The antibody Fv examined here covers a surface of ribonuclease P/MRP protein subunit POP5 from Chlorophyta, where one face of a helix meets neighbouring loops that mix charged and aromatic side chains. Nothing was measured in the laboratory: every structure and outcome is a computed prediction.

Target sequence: MVRFKNRFLLFELIWKDGRIDETLTEANIQAVLRDSLALNFGDYGLGVCLASQQVKYYNPLTNLCIVRCGRDQYKEVLASMTTITTFRYRTVMMHLLHNGGTLASCQRAAIEHNRAILQNMRLTQSQQKLASEAEERFQAMEI

Starting design: VH: QVQLQQWGAGLLKPSETLSLTCGVYGESVRGGIWSWVRQPPGKRLEWIGEINGAAMIIYHPSLKSRVTISLDMSKNQFSLNLTSVTAADTAVYFCARGINTDGGGFDPWGQGTLVTVSS VL: DIQMTQSPSFVSASVGDRVTITCRASQGVDEYLAWYQQKPGKAPKLVIYAADNLQSGVPSRFSGSGSGTEFTLTISSLQPEDFATYYCQHLFGYLSFGQGTKLEIK

Modelled complex:
């Protein structure tokens, strides 16, 4: 049995304006990362990375994002993510919080950062519900 | 210098599907944000939605159930489909390129296509 | 959803006049605001981006100001080619446009 080796990258999206855009989704983050991979490494480089690359989580309220990628391509994914400086007419920084080889270590890091971010936020009732469900999503996440 | 040119049928009957295409020249669709905007006769511009090169899509909520924006990387084009049209969908439809910087706006725009939905 | 309201809806002015058009947002949009000029039968043309930045190729008599909820477009000395309809647009979340201000010759 051949085991595919993965890396799990935890990012925080830090917006220059500090505003929350609830219209943003995991699919949006996946799309902008894919575009960045193609721009930095061409169509061949994108194709090599896409075999194992997936955005596993994004929450616009906390701006935490988990990216799975292959062990052999994680540097390309990391470089392509961190070179994103604008997104949907706004300035952003893709800040790396955790880089690990196991889903479990990334889940623990995500839970810790999620709790810290929420302690400093004022949320509406609907936002509070979405934020409190995040820990269950992290623990239910699969490779 | 980027240029947009658009085409599609301009006369529809109620319940038909509006279909427009925008060709992008001088830049790859992969690197941009591509929007559709409409303007009913004598009224304000209405943003419909946008797509980027890897099929990131955002629709205005009022149209989300009827609208599809898609991208063709091989032809360097993007398109608009709006299903179940009524007379309220009569407008000039524009494609536009979003400038991806803080508050960047739309530049350039396509030439516009008048779409009339007959009663 | 952020509503954009322009005032006045209509301006009658002479060549050489200073004209100011106001755009108000129902919620703060920081500097995420653009201004467009549209002539009949034509697509809009970007004039100002990020509230106060002049787009390339636009004459320096055009200027923008404001932040948050209140924004202005000013034409310092009106020229014949400036008679058009002007729209503001916010660029946060779901994008939307103001209702327009028509600038006509007096």
């Amino acid at each position: 049995m051949v085991r595919f080796k993965n890396r799990f990258l935890l990012f925080e999206l830090i917006w220059k304006d500090g505003r929350i855009d609830e219209t943003l989704t995991e699919a949006n983050i996946q799309a902008v990362l894919r575009d960045s991979l193609a721009l930095n490494f061409g169509d061949y480089g994108l194709g090599v990375c896409l075999a194992s690359q997936q955005v596993k989580y994004y929450n616009p309220l906390t701006n935490l994002c988990i990216v799975r990628c292959g062990r052999d391509q994680y540097k390309e994914v990391l470089a392509s993510m961190t070179t994103i400086t604008t997104f949907r007419y706004r300035t952003v920084m893709m800040h790396l919080l955790h880089n690990g080889g196991t889903l479990a270590s990334c889940q623990r890091a995500a839970i810790e950062h999620n709790r810290a971010i929420l302690q400093n936020m004022r949320l509406t009732q609907s936002q509070q519900k979405l934020a409190s469900e995040a820990e269950e999503r992290f623990q239910a996440m699969e490779i | 210098q980027v240029q947009l040119q658009q085409w599609g049928a301009g006369l529809l009957k109620p319940s038909e599907t509006l279909s427009l295409t925008c060709g992008v020249y001088g830049e790859s669709v992969r690197g941009g944000i591509w929007s559709w905007v409409r303007q009913p006769p004598g009224k304000r511009l209405e943003w419909i939605g946008e797509i980027n090169g890897a099929a990131m899509i955002i629709y205005h909520p009022s149209l989300k159930s009827r609208v599809t924006i898609s991208l063709d990387m091989s032809k360097n084009q993007f398109s608009l489909n709006l299903t179940s049209v009524t007379a309220a969908d009569t407008a000039v439809y524009f494609c536009a390129r979003g400038i991806n910087t803080d508050g960047g706006g739309f530049d350039p725009w396509g030439q516009g296509t008048l779409v009339t939905v007959s009663s | 959803d952020i509503q954009m309201t322009q005032s006045p809806s209509f301006v009658s002015a002479s060549v050489g006049d200073r004209v100011t058009i106001t755009c108000r947002a129902s919620q703060g949009v920081d500097e995420y605001l653009a201004w467009y000029q549209q002539k009949p039968g034509k697509a809009p043309k970007l004039v100002i981006y990020a509230a106060d930045n002049l787009q390339s190729g636009v004459p320096s008599r055009f200027s923008g100001s404001g932040s948050g909820t209140e924004f202005t477009l000013t034409i310092s000395s009106l020229q014949p080619e400036d008679f058009a309809t002007y729209y503001c647009q916010h660029l946060f979340g779901y994008l939307s446009f103001g209702q327009g201000t028509k600038l006509e010759i007096k």

Numbering is sequential along each chain. H: and L: mark the binder's heavy and light chains, and residues without a prefix belong to the target.

## Round 1: CDR-H2

The substitution H:N52→Y replaces an asparagine that hydrogen-bonds to D35 on the helix. The predicted verdict is stabilizing for binding, and the variant becomes the running best. The tyrosine gives up that bond but lies against V32, F87 and R88 and hydrogen-bonds to the T86 backbone. Its ring probably bridges helix and loop in a way the short asparagine cannot.

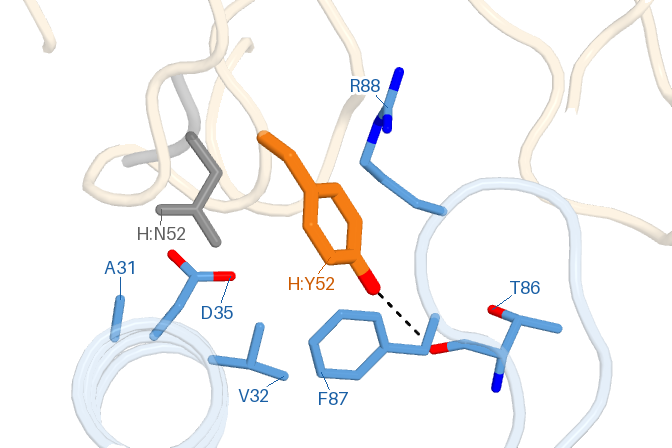
H:N52→Y, with the old side chain in gray, the new in orange, and target residues A31, V32, D35 and T86–R88 in blue. In every panel, a dashed line is a polar contact in that particular model; only those that persist from model to model count as bonds in the text.

## Round 2: CDR-H1 and CDR-H3

In H:R30→G/H:G104→E, the arginine touches L39 and forms a salt bridge with D43, while the glycine grazes Y89. Predicted affinity falls sharply, and no reliable binding pose emerges. Either the lost salt bridge or a charge crowded beside Y89 could be responsible.

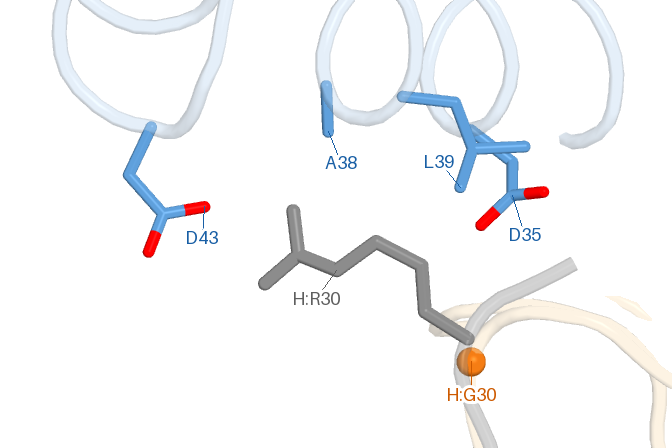
H:R30→G, overlaid on the earlier pose, with D35, A38, L39 and D43.

## Round 3: CDR-H3

H:G105→N alters another glycine at the fringe of Y89. Binding after this substitution is predicted to be weaker. The asparagine finds no lasting partner, and H:Y52 loses its contacts with T86 and R88, which suggests that the added bulk shifts the surrounding loops.

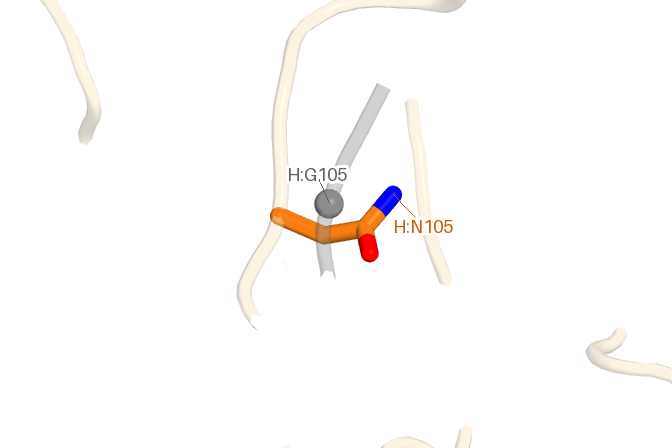
H:G105→N, with no target residue near enough to be drawn.

## Round 4: Both chains

H:I33→R/H:G98→A/L:D30→N/L:Y32→S changes two neighbours of Y89, an aspartate paired with R19 but close to the like-charged D17, and a tyrosine that hydrogen-bonds to D17 and rests on R90. Taken together, these appear to disfavor modelled binding strongly. The complex cannot be placed with confidence, perhaps because both chains lose support at once.

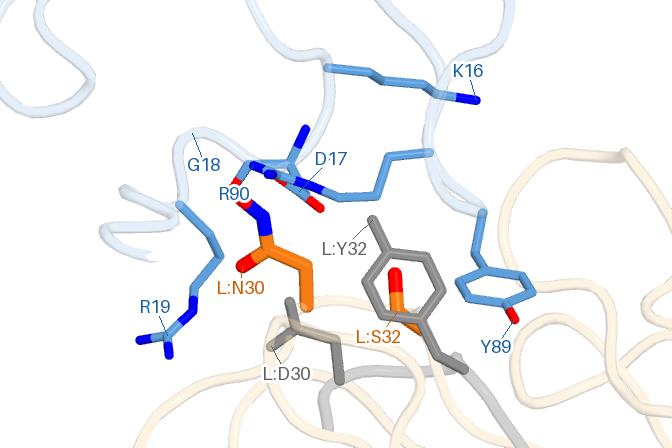
L:D30→N/L:Y32→S, with K16–R19, Y89 and R90.

## Round 5: Glycines facing the helix

H:G31→H/H:G53→R replaces glycines that only brush D35 and, for H:G31, L39. The pair is computed to stabilize binding and joins the running best. H:H31 hydrogen-bonds to D35 and touches L39, while H:R53 lies along V32 and forms a salt bridge with D35. Together they seem to fill vacant space and serve the carboxylate that H:N52 once engaged.

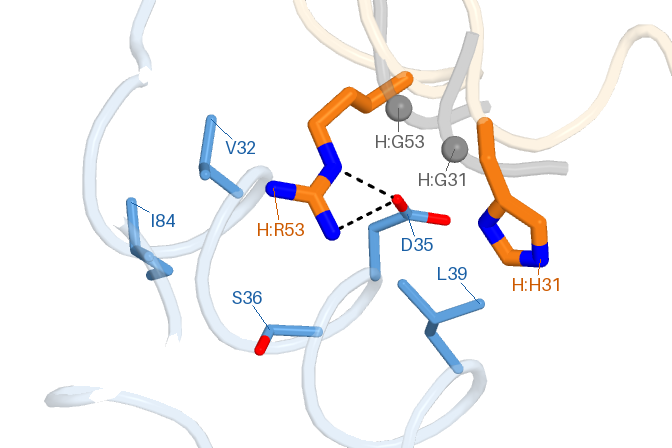
H:G31→H/H:G53→R, with V32, D35, S36, L39 and I84.

## Round 6: Aromatic positions

H:Y52→D/H:G98→Y/H:F106→V/L:F92→N alters the tyrosine bridging helix and loop, a glycine and a phenylalanine beside Y89, and a phenylalanine against R19 and R90. Expected affinity drops steeply, with no dependable pose. Removing three rings plausibly costs much packing, although the new tyrosine might also clash.

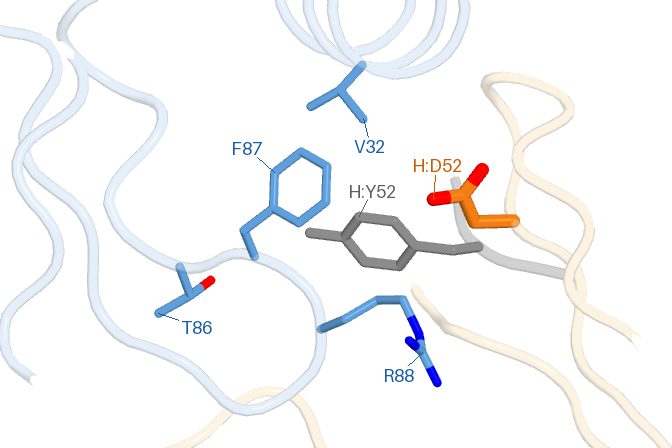
H:Y52→D, overlaid on the earlier pose, with V32 and T86–R88.

## Round 7: Hydrogen-bonding positions

In H:H31→R/H:N100→L/L:V29→E/L:G93→D, the histidine bonds to D35, the asparagine to T86 and the R88 backbone, and the glycine's backbone to R88, while the valine skims R19. Predicted binding is far weaker, and the orientation becomes uncertain. Leucine cannot make the asparagine's side-chain hydrogen bonds, but that is only one possible cause.

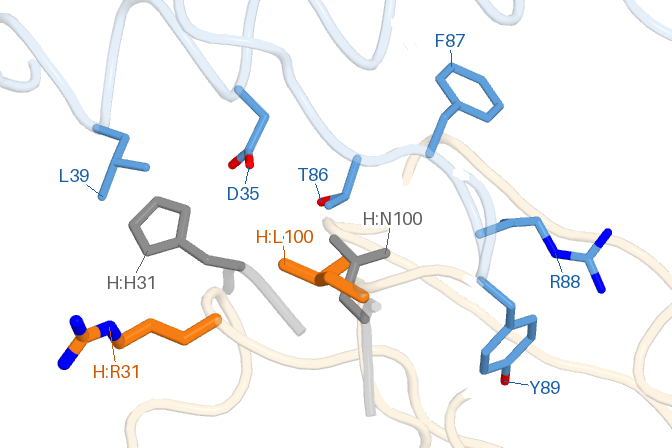
H:H31→R/H:N100→L, overlaid on the earlier pose, with D35, L39 and T86–Y89.

## Round 8: CDR-H3 and the light chain

H:T101→I/H:D102→F/L:D30→N/L:F92→Y changes a threonine grazing T86, Y89 and R90, an aspartate bonded to K16 and T91, the aspartate paired with R19, and the phenylalanine on R19 and R90. As a set, they appear strongly unfavorable in the prediction, which yields no trustworthy pose. Removing two acids from beside basic target residues may contribute.

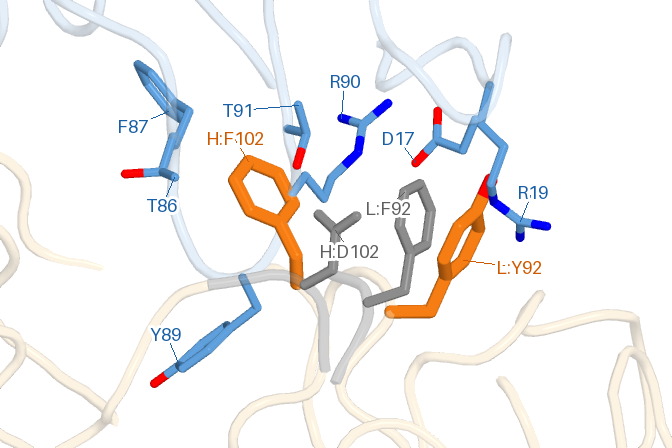
H:D102→F/L:F92→Y, overlaid on the earlier pose, with D17, R19, T86, F87 and Y89–T91.

## Round 9: Position H:105

H:G105→S returns to the glycine at the edge of Y89. The computed verdict is neutral, so the running best stands. Serine likewise only grazes Y89, and gains and losses elsewhere seem to cancel. The position apparently accommodates serine more easily than the larger asparagine.

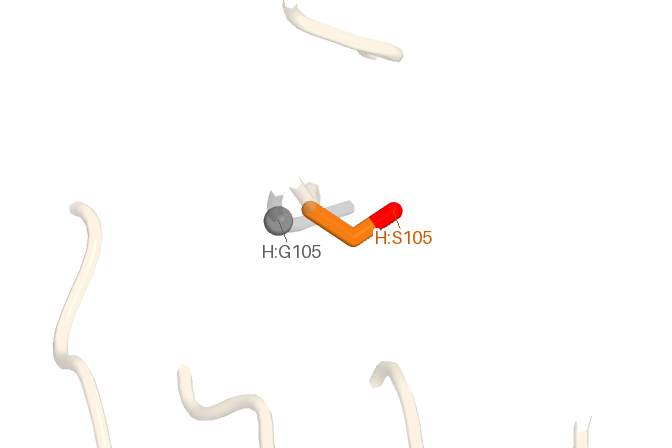
H:G105→S, with no target residue within drawing range.

## Round 10: Larger nonpolar side chains

H:H31→I/H:S35→V/H:F106→W/L:G93→W replaces the histidine on D35 and L39, two neighbours of Y89, and the glycine bonded to R88. Predicted affinity goes down. H:W106 hydrogen-bonds to Y89, H:V35 remains marginal, and L:W93 reaches I20 and D21. However, H:I31 disengages, the glycine's bond to R88 disappears and packing on R90 diminishes, losses that probably outweigh the gains.

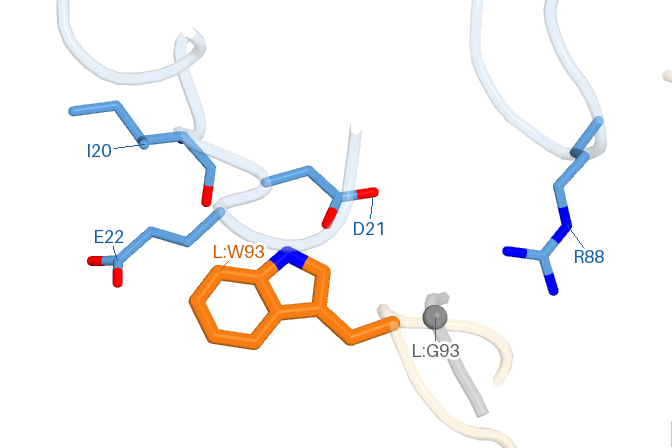
L:G93→W, with I20, D21, E22 and R88.

## Round 11: Charged and aliphatic positions

H:R53→I/H:I99→F/H:D102→Y/L:L91→I changes the arginine on V32 and D35, the aspartate bonded to K16 and T91, and two aliphatic residues beside Y89. Modelled binding is much weaker. H:I53 merely touches D35, H:Y102 makes only glancing contacts, and H:H31 leaves the helix. Since H:F99 and L:I91 meet Y89 much as before, the lost charge pairs are the likelier cause.

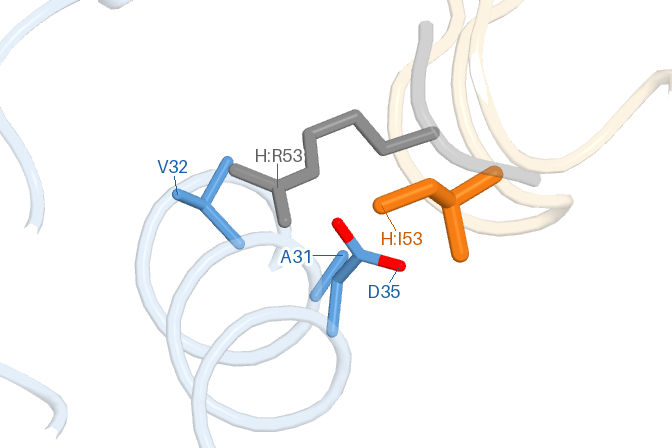
H:R53→I, with the old binder overlaid on the new pose, beside A31, V32 and D35.

## Round 12: Position H:52

H:Y52→L replaces the ring that spans V32, F87 and R88 and bonds to the T86 backbone. Taken on its own, it is predicted to disfavor binding strongly. Leucine retains only F87, while H:H31 loses its bond to D35 and H:R53 leaves V32. Hydrophobicity alone seems insufficient without the tyrosine's reach and hydroxyl.

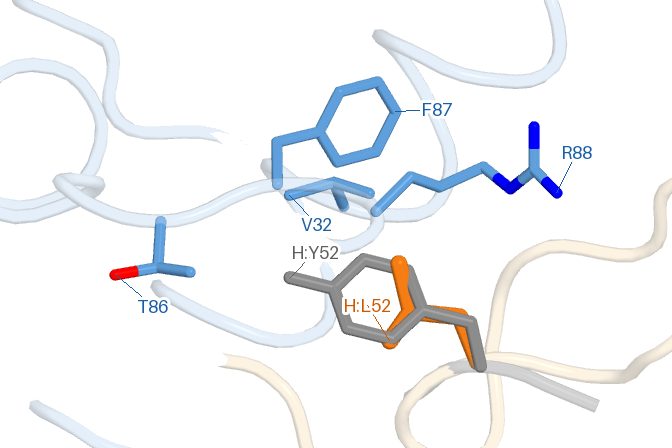
H:Y52→L, with V32 and T86–R88.

## Round 13: Around Y89

In H:I99→R/H:T101→I/L:N53→K/L:L91→Y, the heavy-chain residues just reach the Y89 loop, the asparagine has no regular partner, and the leucine rests on Y89. The predicted verdict is stabilizing, and all four enter the running best. L:Y91 lies against Y89, H:R99 stays marginal, and H:I101 and L:K53 make no lasting contact. Elsewhere, H:I33 and H:Y52 gain contacts with R88, and H:R30 switches from D43 to D35 as H:H31 loses its bond there. Aromatic packing may help, but the contacts do not single out a cause.

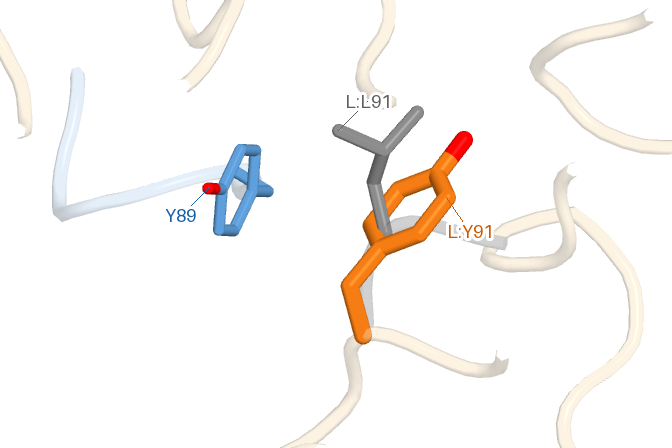
L:L91→Y, with Y89.

## Round 14: CDR-H2 and CDR-L3

H:E50→T/H:R53→V/H:I58→V/L:F92→L alters the salt-bridge partners of R88 and D35, an isoleucine on R88, and the phenylalanine covering R19–D21 and R90. Expected affinity falls heavily, and no convincing pose remains. Each side chain becomes smaller, so lost charge pairing and lost packing cannot be separated.

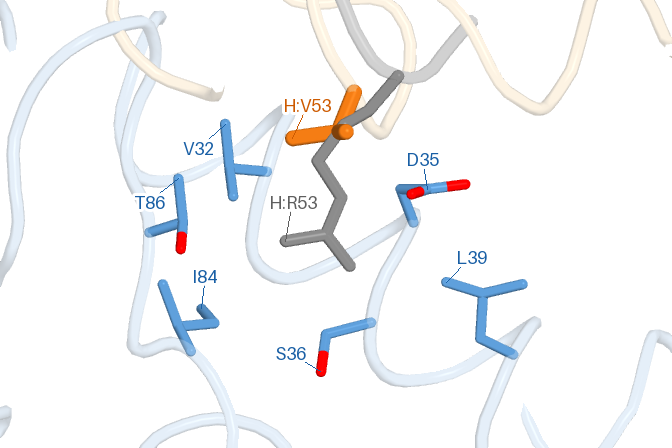
H:R53→V, overlaid on the earlier pose, with V32, D35, S36, L39, I84 and T86.

## Round 15: H:52 and neighbours of Y89

H:Y52→R/H:G98→A/H:F106→I/L:L95→Q replaces the bridging tyrosine, now bonded to the backbones of T86 and R88, and three residues that lightly touch Y89. Binding is predicted to be far weaker, with the pose unresolved. Losing the tyrosine is a plausible cause, given round 12, though it is not isolated here.

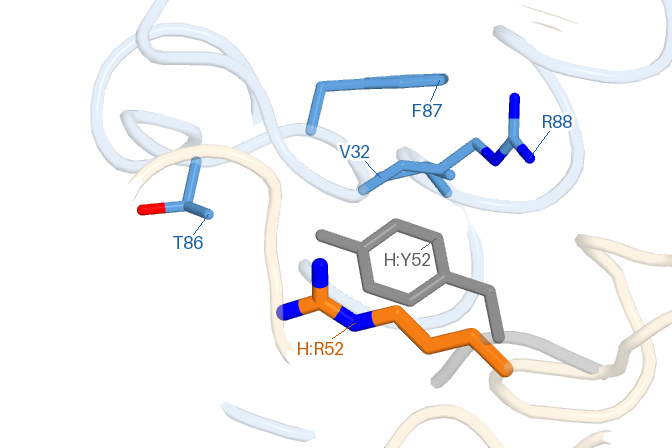
H:Y52→R, overlaid on the earlier pose, with V32 and T86–R88.

## What the target asks of a binder

The best design comes from round 13 and carries H:G31→H/H:N52→Y/H:G53→R/H:I99→R/H:T101→I/L:N53→K/L:L91→Y. Its modelled interface is confident, and its predicted binding is far better than that of the starting design.

Final design: VH: QVQLQQWGAGLLKPSETLSLTCGVYGESVRHGIWSWVRQPPGKRLEWIGEIYRAAMIIYHPSLKSRVTISLDMSKNQFSLNLTSVTAADTAVYFCARGRNIDGGGFDPWGQGTLVTVSS VL: DIQMTQSPSFVSASVGDRVTITCRASQGVDEYLAWYQQKPGKAPKLVIYAADKLQSGVPSRFSGSGSGTEFTLTISSLQPEDFATYYCQHYFGYLSFGQGTKLEIK

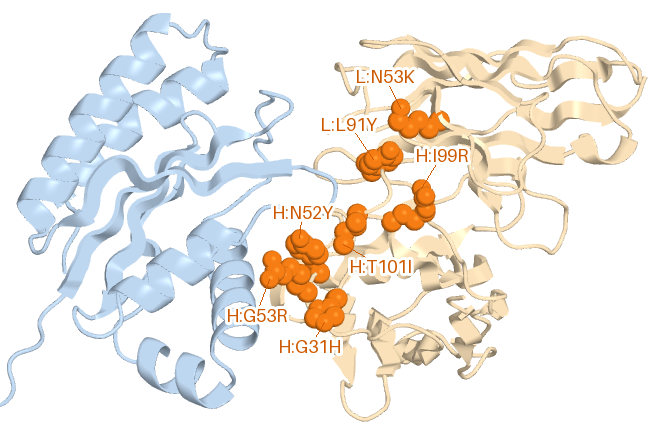
The whole final complex, with the target in pale blue, the binder in pale orange, and side chains that differ from the start as orange spheres.

The predictions most clearly favor tyrosine at H:52, spanning V32, F87 and R88 and hydrogen-bonding to the loop backbone. They also favor complementary charges, with H:R53 and H:R30 facing D35 and H:E50 facing R88. In the best model, H:I33, H:M56 and H:I58 supply nonpolar packing on R88, H:N100 and L:Y91 lie against Y89, and the aromatic L:Y32 and L:F92 cover R90 and the D17–D21 loop.

The predictions argue directly against leucine at H:52 and asparagine at H:105, where glycine or serine serves. More tentatively, because these substitutions came only in groups, they discourage removing salt bridges, trading interface rings for smaller side chains, and replacing L:G93, whose backbone bonds to R88.